The starting design is a 73-residue minibinder that lays two helices against a bacterial DUF3791 domain-containing protein. All structures and binding effects described here are computed rather than measured.

Target sequence: MKCWSEEQKALTRTIIRNVDIVAFSFSLTGINKGCTLDHLDGRFGYIKLEDALSDCFRVYEYEHDSLQATYETLELLIEDGWKVST

Starting binder sequence: HKKRRKKRRKRKKERQLRKIERAFEKEFREIIRVYRRALKRSKNKARTTEKYDKLIEAFYERFEDEMEEVLLQ

The predicted pose of the binder on its target:
């Protein structure tokens, strides 16, 4: 029912596919874990630089670094409700 | 003329920032190319990731420092 806008989805595709220099430089705690992601249900996660480079769409929980989800494609990650935090 | 000098300083600063951004983007793309290739060939992916994550961290620190130097002028 609720979903991110098409603009937000397009931005997410661009940032992750192109490995955006700014998005993958972001750090909330002084440790750069990767590109941060927001979920429609309020979860906060990230995708690692090495995973983006390998087309492995694994989302980790930000605070505890536990693997939350794995997606076969970037489109499935976006369809499940994730977007880049920008 | 005070307004004109401020406008020229803003334009000069913007050109400096774009020059730094272009140079760092070029270097970033090379680092990413080498990193991706190293991951494909690695027998120990954790060691490879550790090496390149340190290089990327140092790269970002330099980029941030150069951008801040211009912005503080």
């Amino acid at each position: 029912m609720k979903c991110w806008s098409e603009e937000q989805k397009a931005l997410t595709r661009t940032i992750i596919r192109n490995v955006d220099i700014v998005a993958f430089s972001f750090s909330l705690t002084g440790i750069n874990k990767g590109c941060t992601l927001d979920h429609l249900d309020g979860r906060f996660g990230y995708i690692k630089l090495e995973d983006a480079l390998s087309d492995c769409f694994r989302v980790y929980e930000y605070e505890h670094d536990s693997l939350q989800a794995t997606y076969e494609t970037l489109e499935l990650l976006i369809e499940d409700g994730w977007k880049v935090s920008t | 003329h005070k307004k004109r000098r401020k406008k020229r300083r803003k334009r000069k600063k913007e050109r400096q920032l774009r020059k730094i951004e272009r140079a760092f983007e070029k270097e970033f793309r090379e680092i990413i190319r080498v990193y991706r290739r190293a991951l494909k060939r690695s027998k120990n992916k954790a060691r490879t990731t550790e090496k390149y994550d340190k290089l990327i961290e140092a790269f970002y620190e330099r980029f941030e420092d150069e951008m801040e130097e211009v912005l503080l002028q």

On the binder's first helix, Phe28 rests on target Val19 and Ile21, and Arg29 hydrogen-bonds to the backbone of target Asn18 and Val19. Binder Ile32, Tyr35, Arg36 and Leu39 gather around target Leu53. The second helix runs from target Glu50 to target Ile21, Phe24 and Ser25.

## Mutant 1: positions 56 and 59

Changing Ile56 to Phe and Phe59 to His is predicted to be harmful. Originally, Ile56 grazes target Leu49 and Phe59 lies against target Ile21. The mutant cannot be placed reliably, perhaps because polar histidine is a poorer partner for isoleucine.

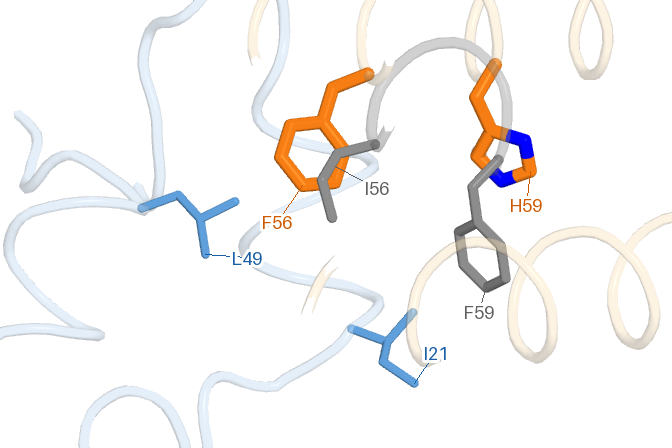
Ile56 to Phe and Phe59 to His, with old side chains gray, new ones orange, and target Ile21 and Leu49 blue. These views use one predicted model apiece and draw its polar contacts as dashes; some don't hold up in repeat predictions, and the text doesn't count them.

## Mutant 2: positions 35, 39 and 49

With Tyr35 to Ile, Leu39 to Asn and Thr49 to Tyr, predicted binding is weaker. No dependable pose emerges. The first two substitutions may strip hydrophobic cover from target Leu53.

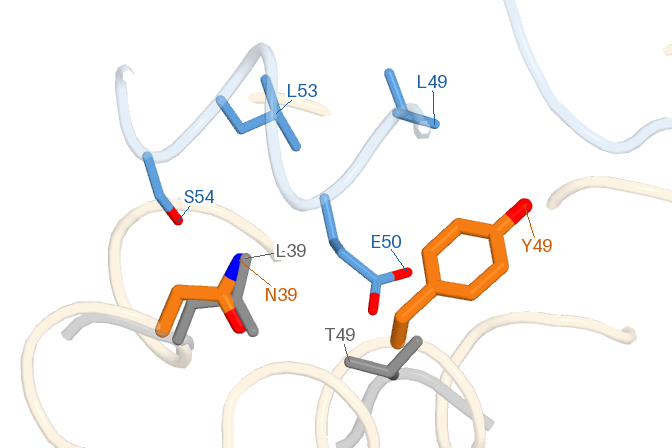
Leu39 to Asn and Thr49 to Tyr, overlaid on the earlier pose near target Glu50 and Leu53.

## Mutant 3: positions 49 and 56

Thr49 to His with Ile56 to Phe is predicted to diminish binding. Rings replace smaller side chains beside target Glu50 and Leu49, respectively. Crowding is plausible, but the new contacts are uncertain.

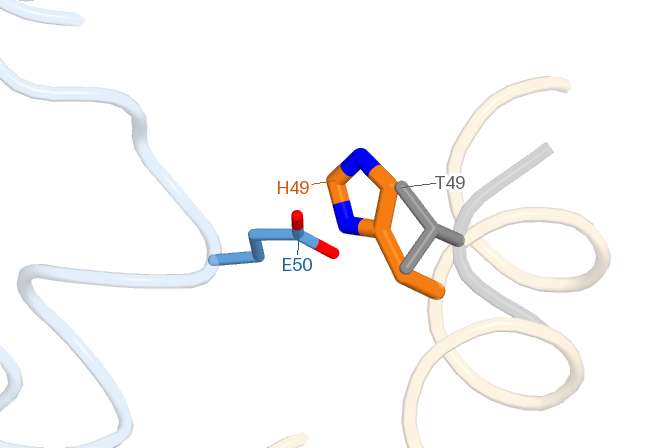
Thr49 to His beside target Glu50.

## Mutant 4: positions 25, 29 and 53

Together, Glu25 to Asp, Arg29 to Glu and Asp53 to Phe are predicted to be damaging. The binder's placement is unresolved. Glutamate cannot donate hydrogen bonds as arginine does, which may cost the link to the target backbone.

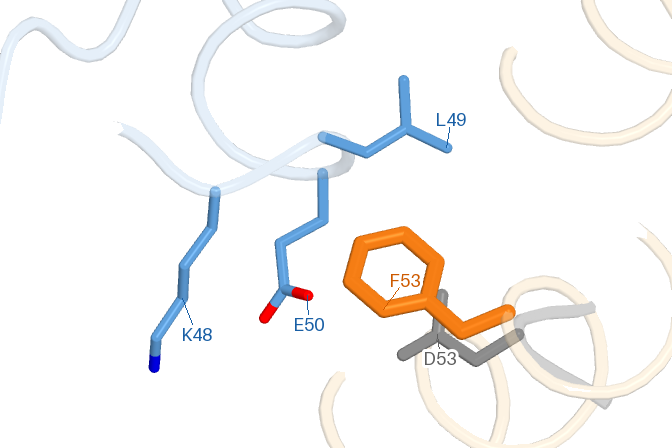
Asp53 to Phe, overlaid on the earlier pose near target Leu49 and Glu50.

## Mutant 5: positions 32, 39 and 53

Ile32 to Val, Leu39 to Phe and Asp53 to Lys weaken predicted binding. Lysine removes a negative charge near target Glu50, yet no convincing complex forms. Reshaping two side chains that meet target Leu53 may outweigh any electrostatic relief.

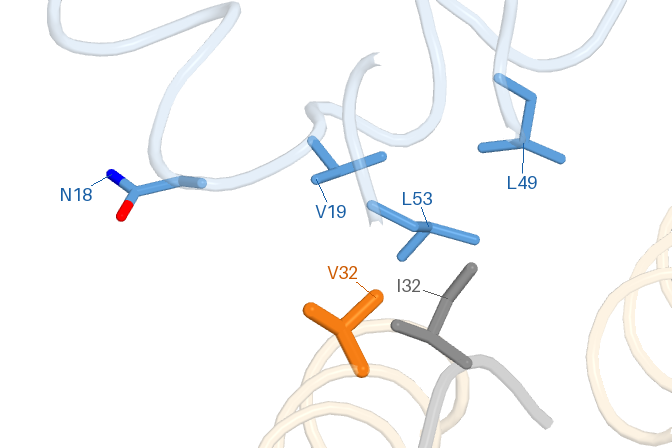
Ile32 to Val among target Val19, Leu49 and Leu53.

## Mutant 6: positions 49 and 53

Pairing Thr49 to Ser with Asp53 to Arg is predicted to be harmful. Arginine could in principle attract target Glu50, while serine offers it less packing surface than threonine did. Without a reliable pose, the cause remains open.

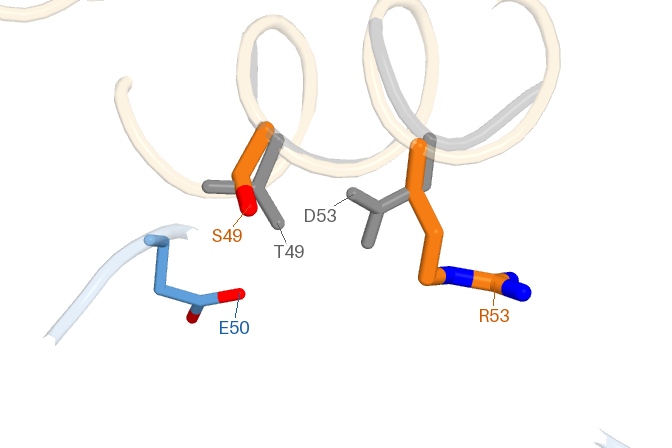
Thr49 to Ser and Asp53 to Arg, overlaid on the earlier pose beside target Glu50.

## Mutant 7: positions 2 and 60

Lys2 to Phe and Tyr60 to Asn are predicted to boost binding. Tyr60 leaned on target Phe24 and Ser25, whereas the compact asparagine sits against Ser25 and hydrogen-bonds to its backbone. Binder Phe28 also reaches that serine. Position 2 makes no lasting contact in either form, so Asn60 is the likelier contributor, although it is not tested alone. Both enter the working design.

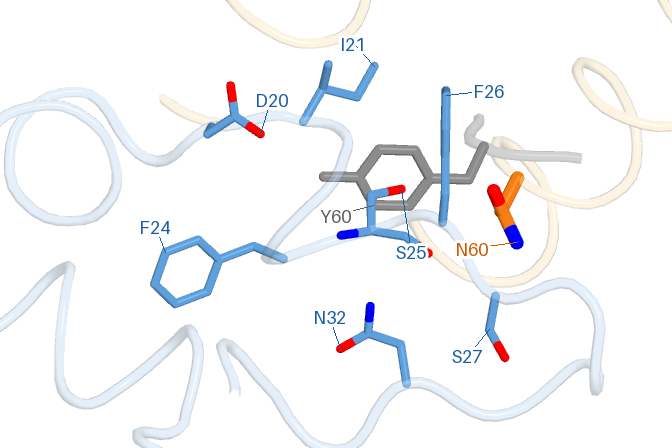
Tyr60 to Asn near target Phe24, Ser25 and Phe26.

## Mutant 8: positions 28, 29 and 59

After Phe28 to Ala, Arg29 to Phe and Phe59 to Met, predicted binding is weaker. Two rings that covered target Ile21 disappear along with arginine's hydrogen-bond donors, which may explain the lack of a settled pose.

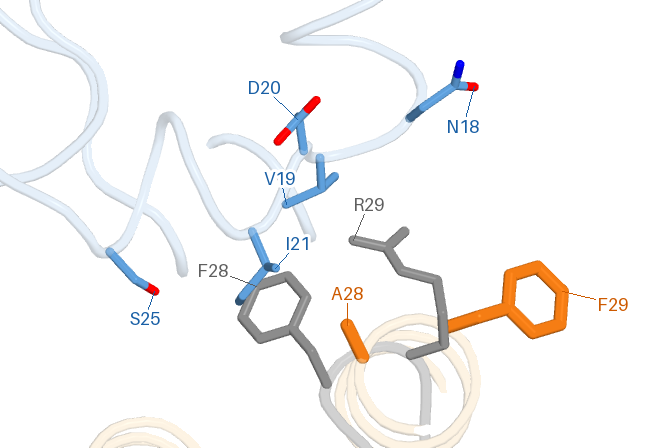
Phe28 to Ala and Arg29 to Phe near target Asn18, Val19 and Ile21.

## Mutant 9: positions 25, 35 and 49

Glu25 to Leu, Tyr35 to Trp and Thr49 to Val are predicted to be severely damaging. Glu25 skimmed target Ile21, while Tyr35 and Thr49 both met target Glu50. Losing hydroxyl groups near that carboxylate may matter, but the new arrangement is too uncertain to tell.

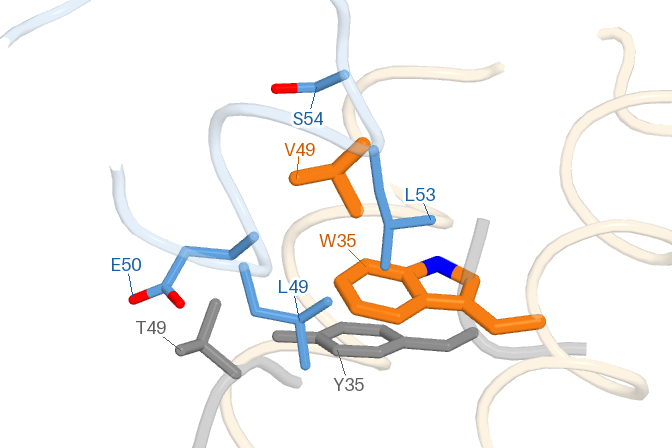
Tyr35 to Trp and Thr49 to Val near target Leu49, Glu50 and Leu53.

## Mutant 10: positions 35, 45 and 64

With Tyr35 to Trp, Lys45 to Arg and Glu64 to Asn, predicted binding is much stronger. Tryptophan covers target Leu49, Glu50 and Leu53 as tyrosine did. Arg45 hydrogen-bonds to target Ser54, where lysine had no stable partner. Glu64 only brushed the target's loop, but Asn64 lies against target Phe26 and bonds to the backbone of Ser25 and Ser27. An amide both donates and accepts hydrogen bonds, which probably suits this exposed backbone.

Elsewhere some packing is lost, while binder Glu21, Ile56 and Phe63 gain contacts. All three substitutions are kept. Trp35 also occurs in mutant 9, so its companions appear to matter greatly.

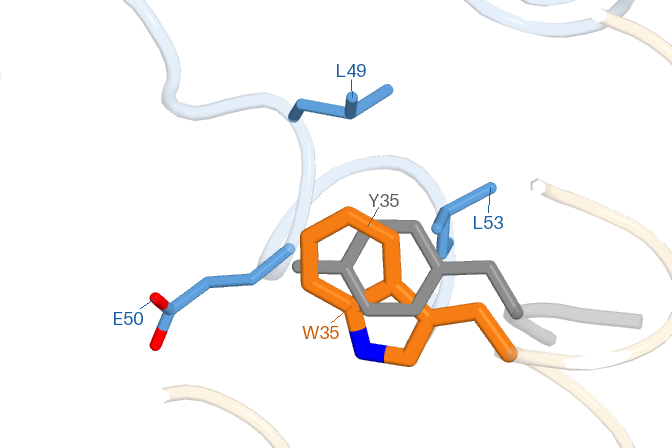
Tyr35 to Trp against target Leu49, Glu50 and Leu53.

## Mutant 11: positions 29, 36 and 59

Arg29 to Ile, Arg36 to Ile and Phe59 to Ile are predicted to diminish binding sharply. No trustworthy pose remains. Isoleucine cannot reproduce Arg29's hydrogen bonds, and may fall short of target Leu53 and Ile21 at the other two positions.

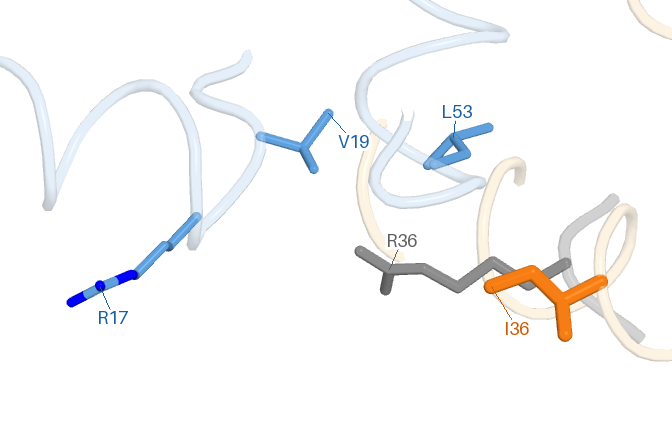
Arg36 to Ile, overlaid on the earlier pose near target Arg17, Val19 and Leu53.

## Mutant 12: positions 28, 36 and 39

The set Phe28 to Ile, Arg36 to Lys and Leu39 to Ile is predicted to be very harmful. The binder sits differently, and these positions lose their contacts, including those with target Val19, Ile21 and Leu53. Charge and hydrophobic character are preserved, suggesting that shape matters here.

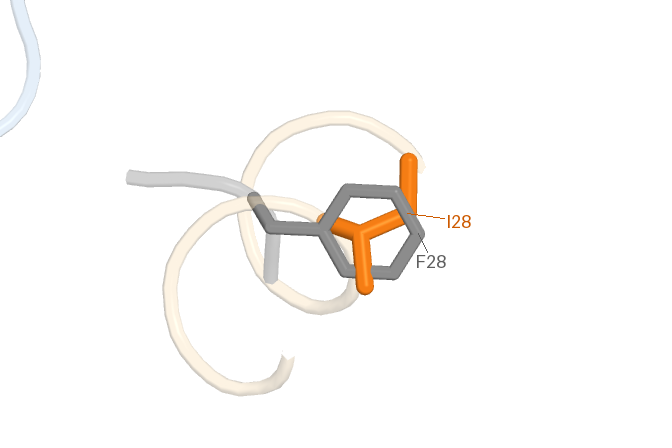
Phe28 to Ile, with the old binder overlaid on the new pose and no target residue close enough to draw.

## Mutant 13: positions 28, 59 and 60

Phe28 to Leu, Phe59 to Trp and Asn60 to Val make predicted binding far weaker. The complex is poorly defined. Valine cannot keep the side-chain hydrogen bond to target Ser25, and replacing both phenylalanines may spoil the fit around target Ile21.

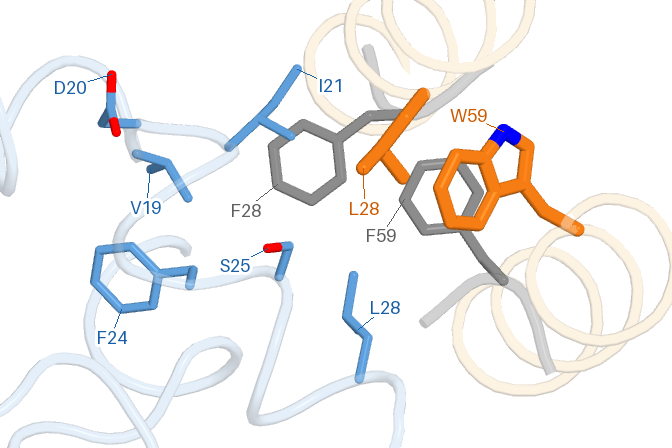
Phe28 to Leu and Phe59 to Trp around target Val19, Ile21 and Ser25.

## Mutant 14: positions 53, 56 and 64

Asp53 to Ile, Ile56 to Tyr and Asn64 to Val are predicted to be damaging. Ile53 removes the like charge near target Glu50, and Tyr56 adds hydrogen bonds to target Phe24 and Ser25. However, Val64 retains only the packing on target Phe26, and Asn60 loses its bond to target Ser25. The lost asparagine bonds may outweigh the gains.

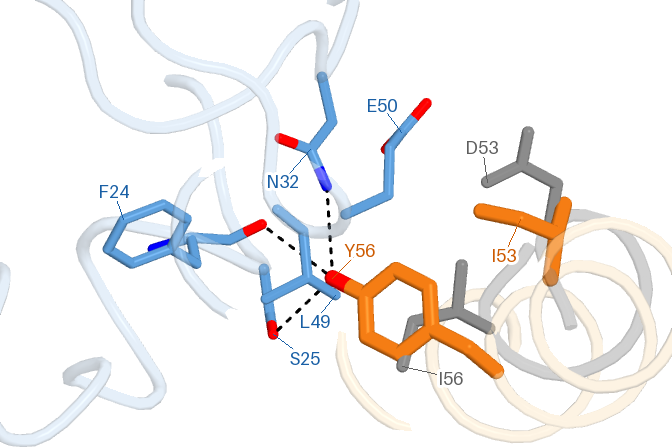
Ile56 to Tyr and Asp53 to Ile near target Phe24, Ser25, Leu49 and Glu50.

## Mutant 15: positions 35, 39 and 60

Trp35 to Met, Leu39 to Tyr and Asn60 to Thr are predicted to be harmless but bring no gain. Met35 keeps only target Leu53, and Thr60 lacks the bond to target Ser25. In possible compensation, Tyr39 settles against target Glu50, Leu53 and Ser54, which leucine hardly reached, and Arg45 forms a salt bridge with target Asp51. The working design stays as it is.

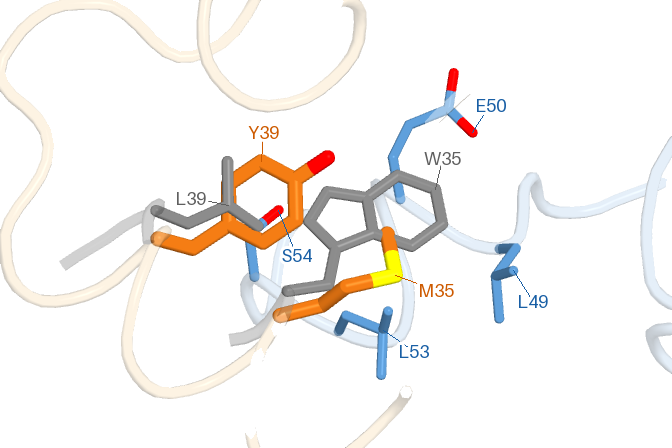
Leu39 to Tyr and Trp35 to Met near target Glu50, Leu53 and Ser54.

## Mutant 16: positions 28, 56 and 67

Phe28 to Gln, Ile56 to Lys and Met67 to Gln leave predicted binding about the same. Their former contacts with target Val19, Ile21, Leu49 and Phe26 vanish as the binder adopts another pose. The result therefore says little about tolerance at the original interface, and the substitutions are not kept.

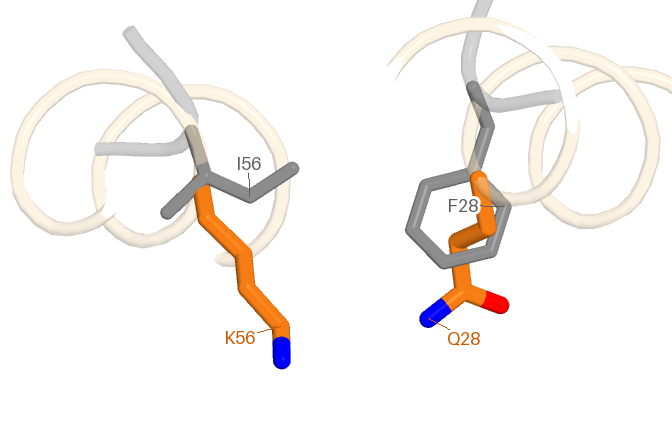
Phe28 to Gln and Ile56 to Lys, with the old binder overlaid on the new pose and no target residue within drawing range.

## Mutant 17: positions 39, 67 and 68

Leu39 to Ile, Met67 to Ile and Glu68 to Asp are predicted to diminish binding greatly. Leu39 and Glu68 made only glancing contacts, while Met67 rested on target Phe26. Branched isoleucine may fit that ring less well than flexible methionine, though no reliable pose confirms this.

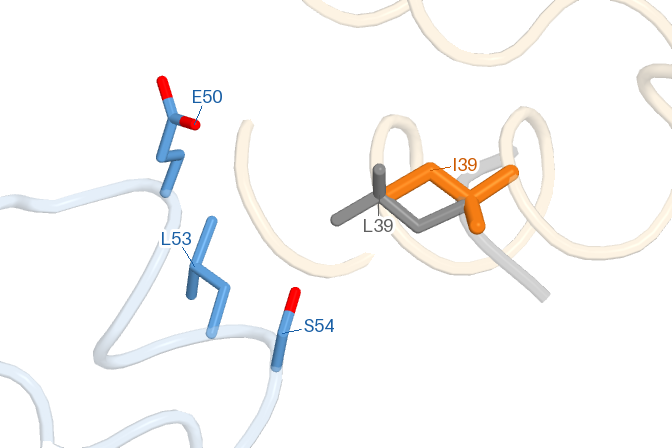
Leu39 to Ile, overlaid on the earlier pose near target Glu50, Leu53 and Ser54.

## Mutant 18: positions 56, 68 and 72

Ile56 to Gln, Glu68 to Met and Leu72 to Asn are predicted to be advantageous. Glutamine preserves the packing on target Leu49 and adds a hydrogen bond to the backbone of target Phe24. Met68 brings a nonpolar chain onto target Phe26, where glutamate merely skirted the loop. Either gain may contribute, while position 72 has no persistent contact before or after. All three are retained.

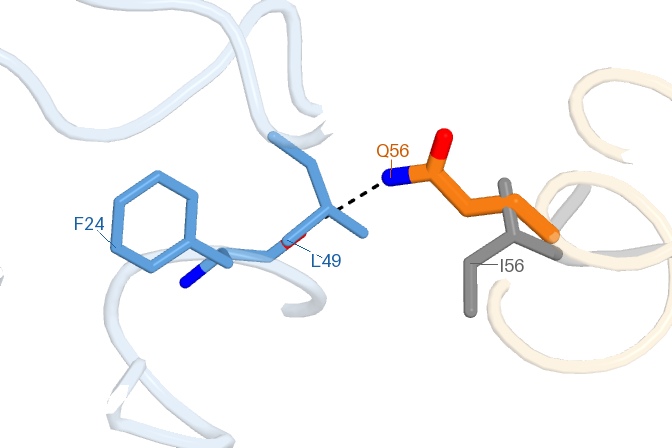
Ile56 to Gln near target Phe24 and Leu49.

## What the target wants from a binder

Mutant 18 is the best design overall, with predicted binding far stronger than at the start. It carries Phe2, Trp35, Arg45, Gln56, Asn60, Asn64, Met68 and Asn72.

Final binder sequence: HFKRRKKRRKRKKERQLRKIERAFEKEFREIIRVWRRALKRSKNRARTTEKYDKLQEAFNERFNDEMMEVLNQ

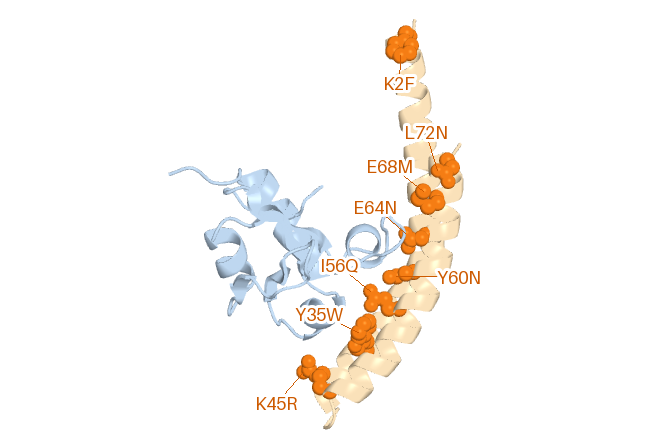
The final complex, with the target pale blue, the binder pale orange and side chains that differ from the start as orange spheres.

On the binder's first helix, the predictions favor Phe28 over target Val19 and Ile21, Arg29 bonding to the nearby backbone, and Ile32, an aromatic residue at 35 and Arg36 around target Leu53. On the second, they favor amides at 56, 60 and 64 that hydrogen-bond along target Phe24 to Ser27, largely to its backbone. Nonpolar side chains flank these bonds, with binder Phe59 and Phe63 on target Ile21, and binder Met67, Met68 and Leu71 on target Phe26.

Because substitutions come in groups, these individual preferences are inferences. The predictions generally discourage replacing binder Phe28, Arg29 or Phe59, or exchanging the interface asparagines for valine. No mutant that removes the charge of binder Asp53 improves predicted binding, despite its closeness to target Glu50.